The target is the (S)-ureidoglycine aminohydrolase cupin domain-containing protein from Mycobacteriales.

Target sequence: MTTSTSTSTAVISDARAIELEDWGPLPEATAEPMATAGKKLWTGDGVLEVGLWKCAPGPSRWVFETNESITVLEGRMTVSEEGGQTYDINAGDSAVFAKGWTGTWDIHETILKVYTVF

Starting minibinder: MSEIEELLELLRQDLSPAEKRDVFYRLAEVAVEEGRSREEVVYYLEEGYRLPPGPAAMQRFLRIIREFDERAAQ

The predicted pose of the binder on its target:
């Protein structure tokens, strides 16, 4: 896990223009491979991290070991909590997945999101 | 050939960095399932951690640690 000082301010300007690094196919994918790319923009102690994440369409299954807040900048997806509700998340929407969240993400159009792991 | 031996053989192929990371994390997962030593599990985790990052890779790393700790506590 990469660590750095948590005292720096980071501003994400023009997020859609930021050059992303290839982060490989998504291991959580449940059907066809789903390419991902991203860039870490800020790291704090432990799991604290803010960055950009891009992911191709497809279904994936998740069990969150951390809290994660997201804001979707591009794309759309449907998320379904195991034993619970289903939500449509579109560009401009934000969501929080608390530690222990279990369910599926069904990406319909390539997602670009700002994420915060805490 | 065991699953660990098969995965180790995959590392000899011309894999991309992300592919290598995923093989190392799978090695760690299988090592936990088979009750292998802490040293072996940590080795695989550290090798994967040196490769391309991401929130999904972080979740997988943390899940492996949690599962290892849970088995050790039983």
């Amino acid at each position: 896990m990469t660590t750095s000082t948590s005292t720096s301010t980071a501003v994400i300007s023009d997020a859609r223009a930021i050059e992303l690094e290839d982060w490989g196919p998504l291991p959580e994918a449940t059907a066809e491979p789903m390419a991902t790319a991203g860039k870490k923009l800020w790291t704090g102690d432990g799991v604290l991290e803010v960055g950009l994440w891009k992911c191709a369409p497809g279904p994936s299954r998740w069990v969150f070991e951390t809290n994660e807040s997201i804001t979707v900048l591009e794309g759309r997806m449907t998320v379904s909590e195991e034993g619970g509700q289903t939500y449509d998340i579109n560009a401009g929407d934000s969501a929080v997945f608390a530690k222990g969240w279990t369910g599926t993400w069904d990406i319909h159009e390539t997602i670009l999101k700002v994420y915060t792991v805490f | 050939m065991s699953e660990i031996e098969e995965l180790l053989e995959l590392l000899r192929q011309d894999l991309s960095p992300a592919e290598k990371r995923d093989v190392f994390y799978r090695l760690a997962e299988v090592a936990v399932e088979e009750g292998r030593s802490r040293e072996e599990v940590v080795y695989y985790l550290e090798e994967g951690y040196r490769l391309p990052p991401g929130p999904a890779a972080m979740q997988r790393f943390l899940r492996i640690i949690r599962e290892f700790d849970e088995r050790a506590a039983q």

All structures and binding outcomes here are computed predictions, not measurements.

## Step 1: R50K and F61L

Relative to the starting design, R50K with F61L is predicted to favor complex formation, and becomes the incumbent. Neither binder position makes steady contact with the target before or after, so the contacts don't explain the gain.

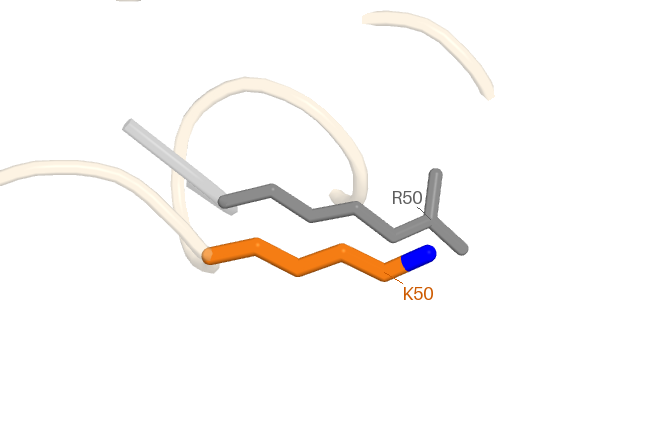
R50K, with the old side chain gray and the new one orange; target residues, blue in close-ups, are too distant to appear. The close-ups each come from a single predicted structure, whose polar contacts are dashed; only those that persist from model to model count as bonds in the text.

## Step 2: A56Q and R60Q

The mutations modeled here are A56Q and R60Q, and they appear to impair binding. Binder Ala56 touches only target Trp62, whereas Gln56 also reaches Leu26, Pro27 and Glu28 and hydrogen-bonds to Trp53. Binder position 60 stays against target Pro27. A polar amide may suit this largely hydrophobic patch poorly, despite the added contacts. The incumbent stays.

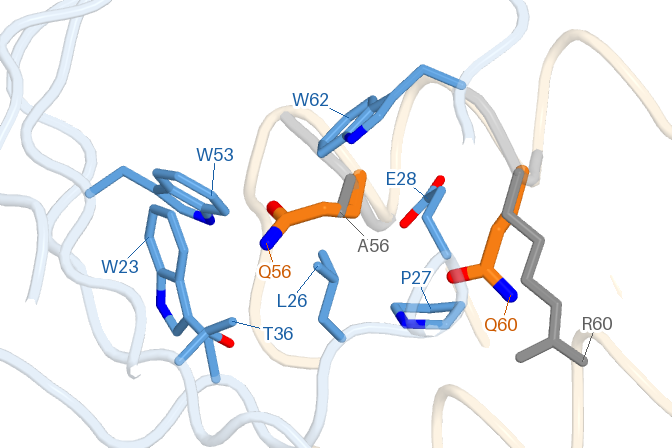
A56Q and R60Q with target Leu26, Pro27, Glu28, Trp53 and Trp62.

## Step 3: E6R and L61K

E6R with L61K gives a far worse predicted binder, and is dropped. Neither original residue steadily touches the target, yet the variant cannot be reliably placed. Perhaps lysine at 61 disturbs the packing of the binder's own helix 4, which accepts phenylalanine or leucine there.

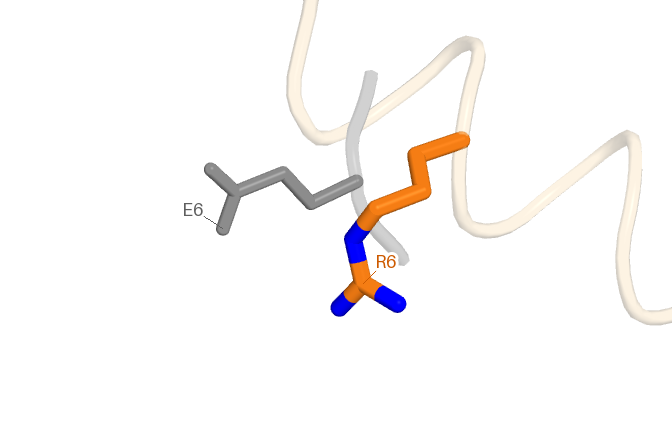
E6R, with no target residue near enough to draw.

## Step 4: A56Y and Q59Y

Against the incumbent, A56Y with Q59Y is predicted to strongly disfavor complex formation. Binder Gln59 normally rests on target Phe64 and hydrogen-bonds to Thr66 and the Glu65 backbone. With tyrosines here and at 56, no dependable arrangement emerges, possibly because the rings are too bulky. Neither is kept.

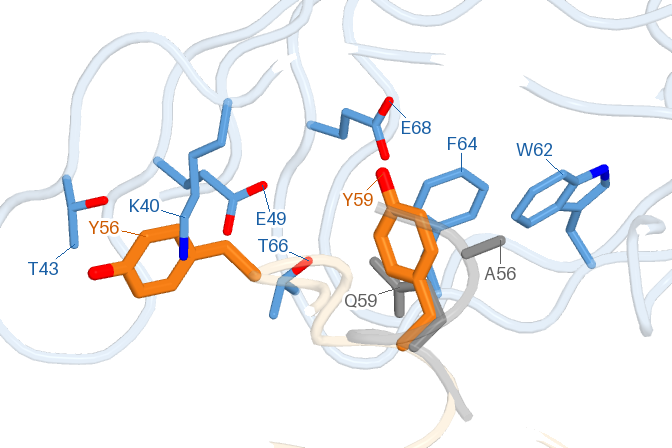
Q59Y and A56Y, overlaid on the earlier pose, with target Trp62, Phe64 and Thr66.

## Step 5: P55V and R63K

When modeled, P55V and R63K appear to impair binding severely. In the incumbent, which stays, Pro55 nestles against target Trp23, Trp53 and Tyr115, and binder Arg63 lies against target Glu65. The variant has no clear binding mode. Since lysine preserves the charge, losing proline's compact ring is the likelier cause.

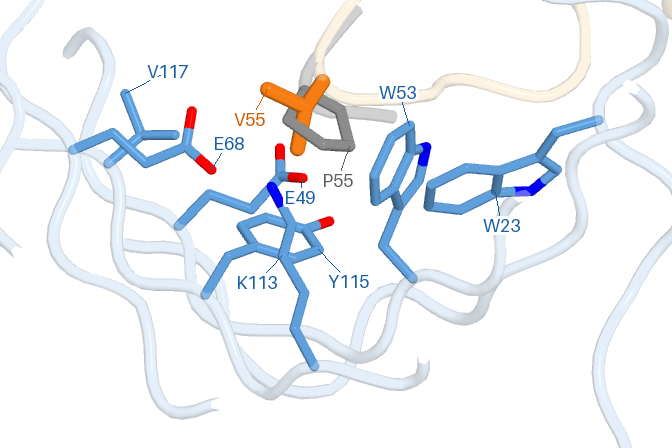
P55V with target Trp23, Trp53, Tyr115 and Val117.

## Step 6: P55F and R63E

The prediction for P55F with R63E is a far worse binder, so both are discarded. With no trustworthy complex to inspect, two explanations are plausible: phenylalanine may crowd the proline's site, and binder Glu63 may repel target Glu65.

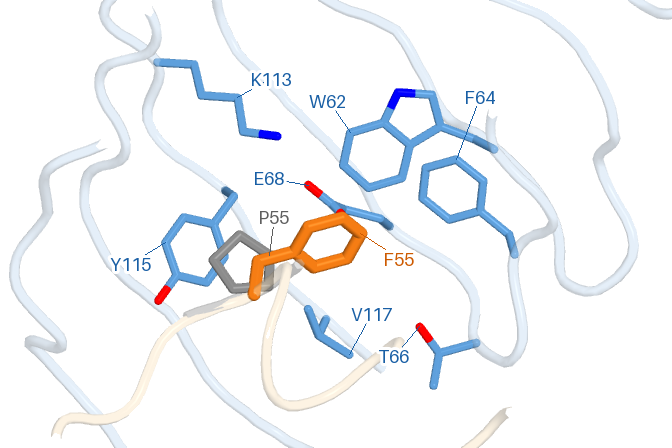
P55F, overlaid on the earlier pose, with target Trp62, Phe64 and Tyr115.

## Step 7: G54W and R63K

Compared with the incumbent, G54W with R63K is expected to disfavor complex formation. The binder's loop residue Gly54 only grazes target Trp23, Glu49 and Tyr115; tryptophan instead meets Pro27 and hydrogen-bonds to Glu28. Binder Lys63 still touches target Glu65.

Other gains include a salt bridge from binder Arg60 to target Glu28, but binder Gln59 loses its hydrogen bond to the target's Glu65 backbone. The large indole may shift the binder into a poorer fit. The incumbent holds.

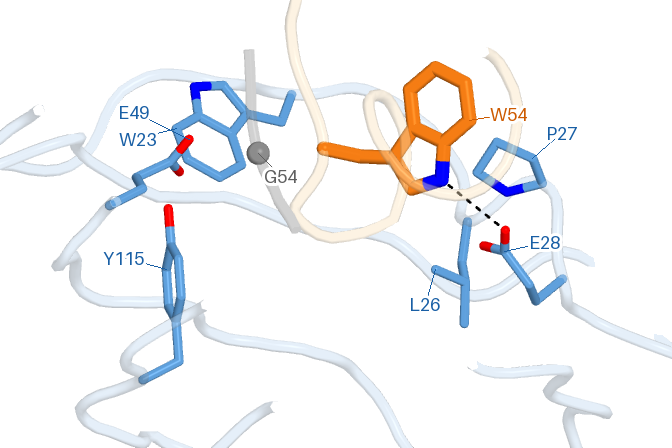
G54W with target Trp23, Pro27, Glu28, Glu49 and Tyr115.

## Step 8: R21A and Q59L

Here R21A and Q59L are modeled, and binding appears much weaker. Alanine cannot make binder Arg21's hydrogen bond to the target's Trp23 backbone, and leucine cannot replace those of binder Gln59. Either loss could explain why the variant finds no convincing position. It is set aside.

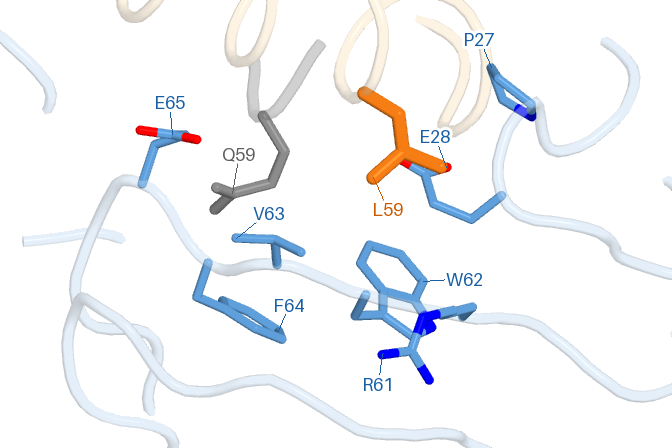
Q59L, overlaid on the earlier pose, with target Trp62, Phe64 and Glu65.

## Step 9: A56G and Q59M

A56G plus Q59M computes as a far worse binder, and is rejected. Its placement is uncertain, but methionine lacks glutamine's hydrogen-bonding amide, while glycine removes the methyl that touches target Trp62 and may loosen the binder's helix.

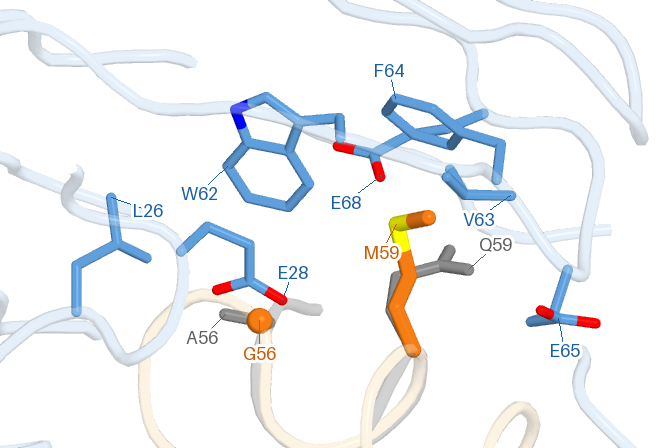
Q59M and A56G, overlaid on the earlier pose, with target Trp62, Phe64 and Glu65.

## Step 10: P55S and M58Q

Relative to the incumbent, P55S with M58Q is predicted to disfavor complex formation heavily. Binder Pro55 faces target aromatics, and binder Met58 lies across target Val47 and Glu49. Polar replacements probably sacrifice that nonpolar packing, and no reliable complex results. Neither carries forward.

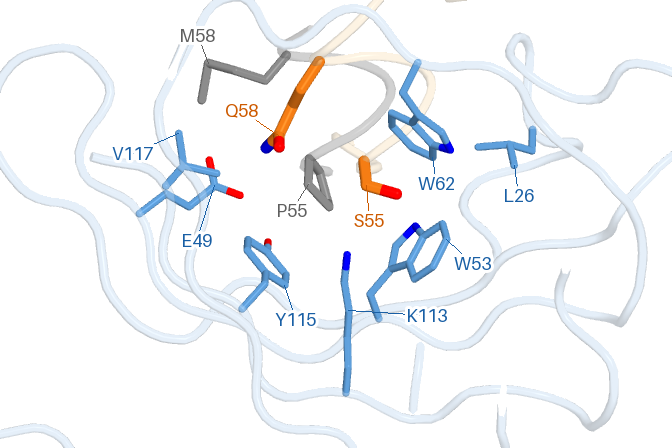
P55S and M58Q, overlaid on the earlier pose, with target Glu49, Trp53 and Tyr115.

## Step 11: A56P and L62R

The pair modeled here is A56P and L62R, and it appears to enhance binding greatly, becoming the incumbent. Binder Pro56 keeps alanine's contact with target Trp62 and adds Leu26, Pro27 and Trp53. Glutamine reaches these too, but proline is nonpolar and rigid, which may suit both the patch and the start of helix 4.

Binder Arg62 extends beyond target Glu65 to Val47 and Thr66, though it approaches the like-charged Lys99. Binder Tyr49 and the Gly54 backbone gain hydrogen bonds to target Gly46 and Glu49 respectively, while binder Pro55 leaves target Trp23. This step cannot apportion credit between the mutations.

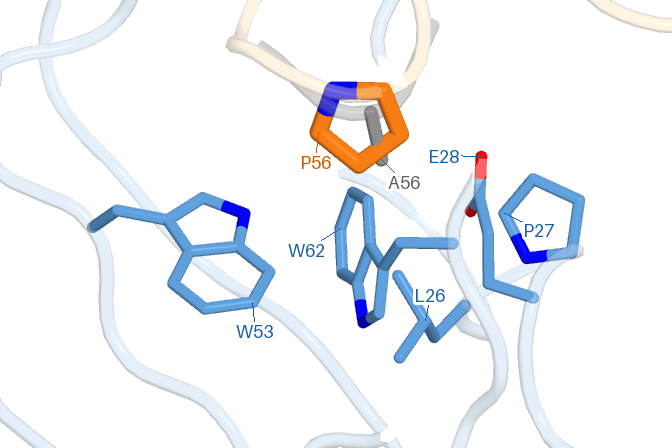
A56P with target Leu26, Pro27, Trp53 and Trp62.

## Step 12: R12E and P56I

R12E with P56I is expected to be a far worse binder, and is dropped. The variant has no well-defined placement. Binder Arg12 has no steady target contact, so suspicion falls on position 56, where hydrophobicity without proline's shape may be insufficient.

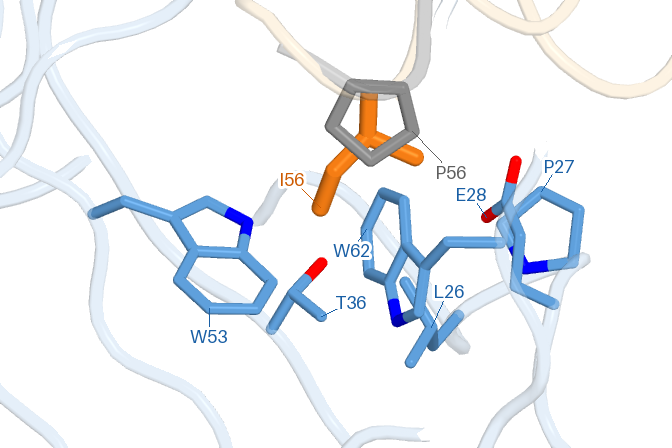
P56I with target Leu26, Pro27, Trp53 and Trp62.

## Step 13: G54N and R62L

Against the incumbent, G54N with R62L is predicted to sharply disfavor complex formation. Binder Gly54 hydrogen-bonds through its backbone to target Glu49, and a side chain might distort that loop. Leucine may also forfeit arginine's reach to target Val47 and Thr66. No credible complex is available to settle it, and the incumbent stands.

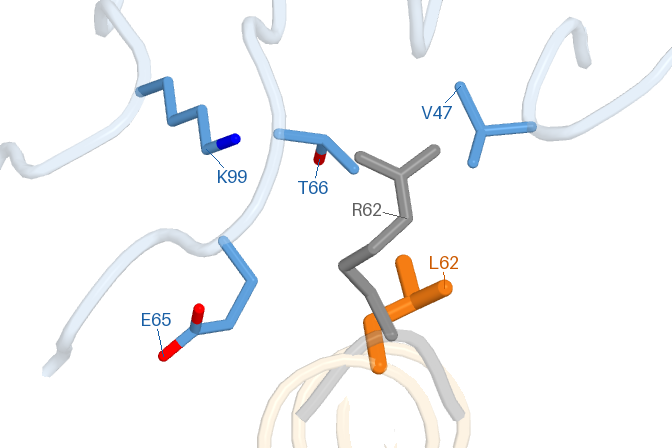
R62L with target Val47, Glu65, Thr66 and Lys99.

## Step 14: M58A and Q59W

Modeled together, M58A and Q59W appear to impair binding badly. Alanine is probably too short to cover target Val47 and Glu49, and tryptophan is unlikely to reproduce glutamine's hydrogen bonds to target Glu65 and Thr66. The variant cannot be positioned reliably and is discarded.

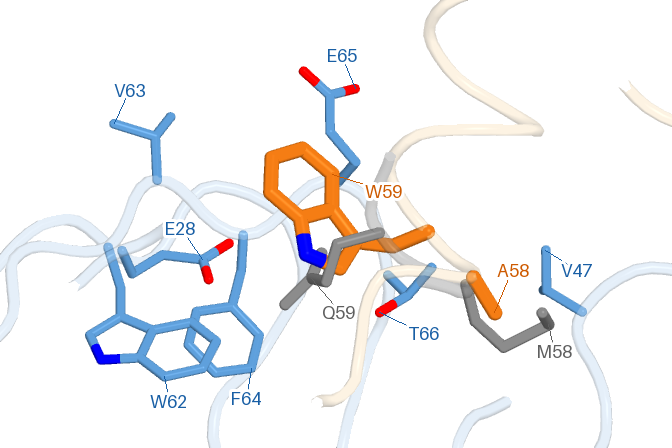
Q59W and M58A, overlaid on the earlier pose, with target Val47, Phe64, Glu65 and Thr66.

## Step 15: P56N and R62I

P56N with R62I yields a much poorer predicted binder, leaving the incumbent in place. The binding mode is unresolved. Asparagine would bring a polar amide to target Leu26, Trp53 and Trp62, and beta-branched isoleucine may be a poor fit for the binder's helix.

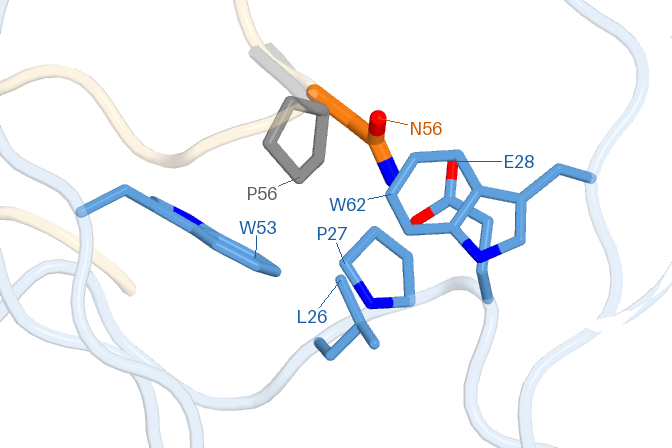
P56N, overlaid on the earlier pose, with target Leu26, Pro27, Trp53 and Trp62.

## Step 16: P52A and R62L

Relative to the incumbent, P52A with R62L is predicted to favor complex formation, and both are kept. Binder Ala52 touches target Trp23 just as proline does. The restored Leu62 contacts only target Glu65, and the like-charge pairing with Lys99 disappears. Binder Tyr49 switches its hydrogen bond from target Gly46 to Glu49, binder Gly54 loses its own, and binder Met58 regains target Val117.

Since R62L is acceptable here, G54N becomes the likelier culprit in step 13. Arg62 also looks dispensable, pointing to Pro56 for the gain in step 11.

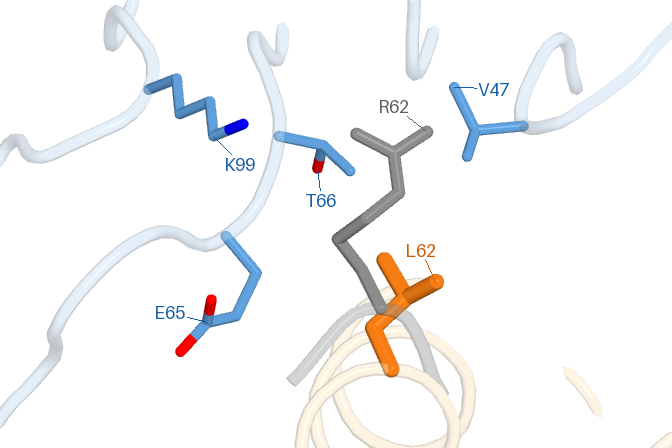
R62L alongside target Val47, Glu65, Thr66 and Lys99.

## Step 17: G54K and P55V

This step models G54K and P55V, which appear to weaken binding drastically. In the incumbent, Pro55 now sits against target Glu68, Tyr115 and Val117, while the adjacent glycine only brushes the surface. The variant lacks a dependable placement, perhaps because the turn into helix 4 needs glycine and proline's backbone geometry. It is rejected.

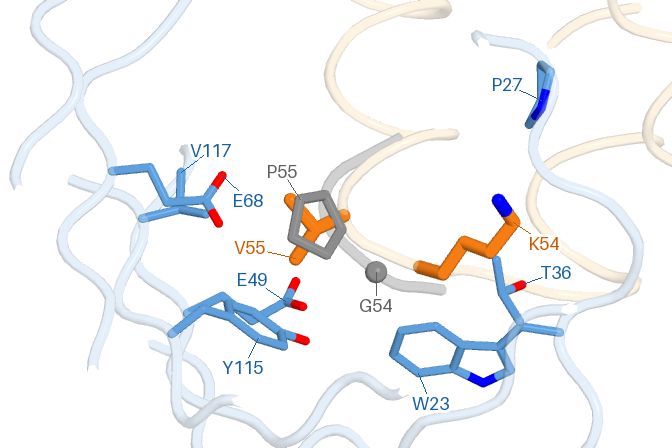
P55V and G54K with target Trp23, Glu49, Glu68, Tyr115 and Val117.

## Step 18: A18V and P55F

A18V with P55F computes as a far worse binder, and is dropped. Binder Ala18 touches target Trp23, where valine may crowd the fit. No reliable complex emerges, as with every variant replacing binder Pro55.

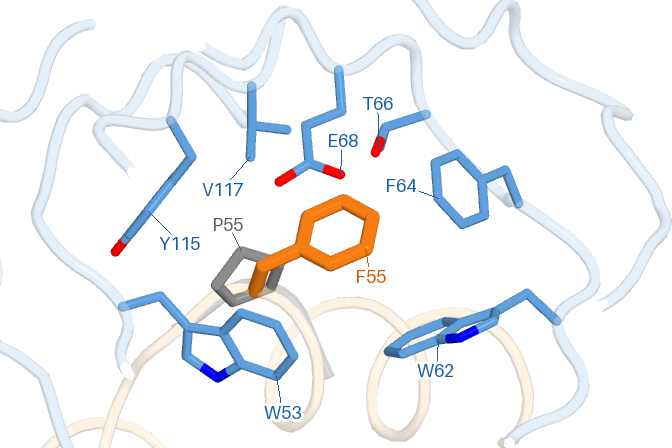
P55F with target Trp53, Glu68, Tyr115 and Val117.

## What the predictions favor

The best design comes from step 16. It carries R50K, P52A, A56P and F61L, and is predicted to bind far better than the start.

Final sequence: MSEIEELLELLRQDLSPAEKRDVFYRLAEVAVEEGRSREEVVYYLEEGYKLAPGPPAMQRLLRIIREFDERAAQ

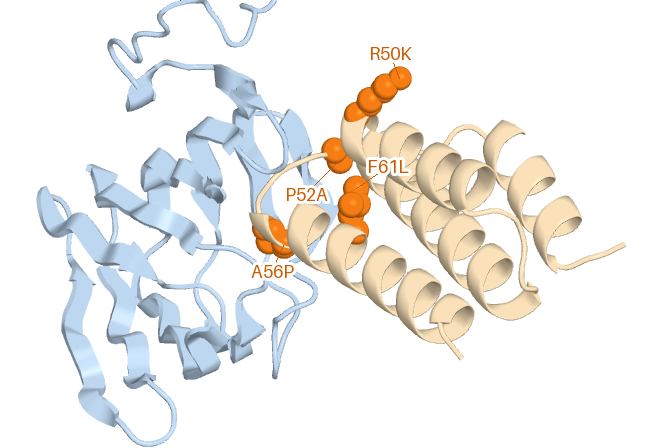
The final complex, with the target pale blue, the binder pale orange and side chains differing from the start as orange spheres.

Because mutations come in pairs, individual preferences are inferences. The predictions favor compact, nonpolar residues where the binder's loop enters helix 4: Ala52 and Pro53 against target Trp23, glycine at 54, Pro55 against target Tyr115 and Val117, and Pro56 against target Leu26, Pro27, Trp53 and Trp62.

Further along the binder, they favor a long nonpolar Met58 over target Val47 and Val117, and a Gln59 amide bonded to the target's Glu65 backbone. That glutamate also touches binder Leu62 and forms salt bridges with binder Arg63 and Arg66. Binder Arg21 and Tyr49 add hydrogen bonds to the target's Trp23 backbone and Glu49, respectively.

The predictions argue against adding a side chain at binder position 54, replacing Pro55, Pro56 or Gln59, making Met58 small or polar, and placing a positive charge at 61 or a negative one at 63.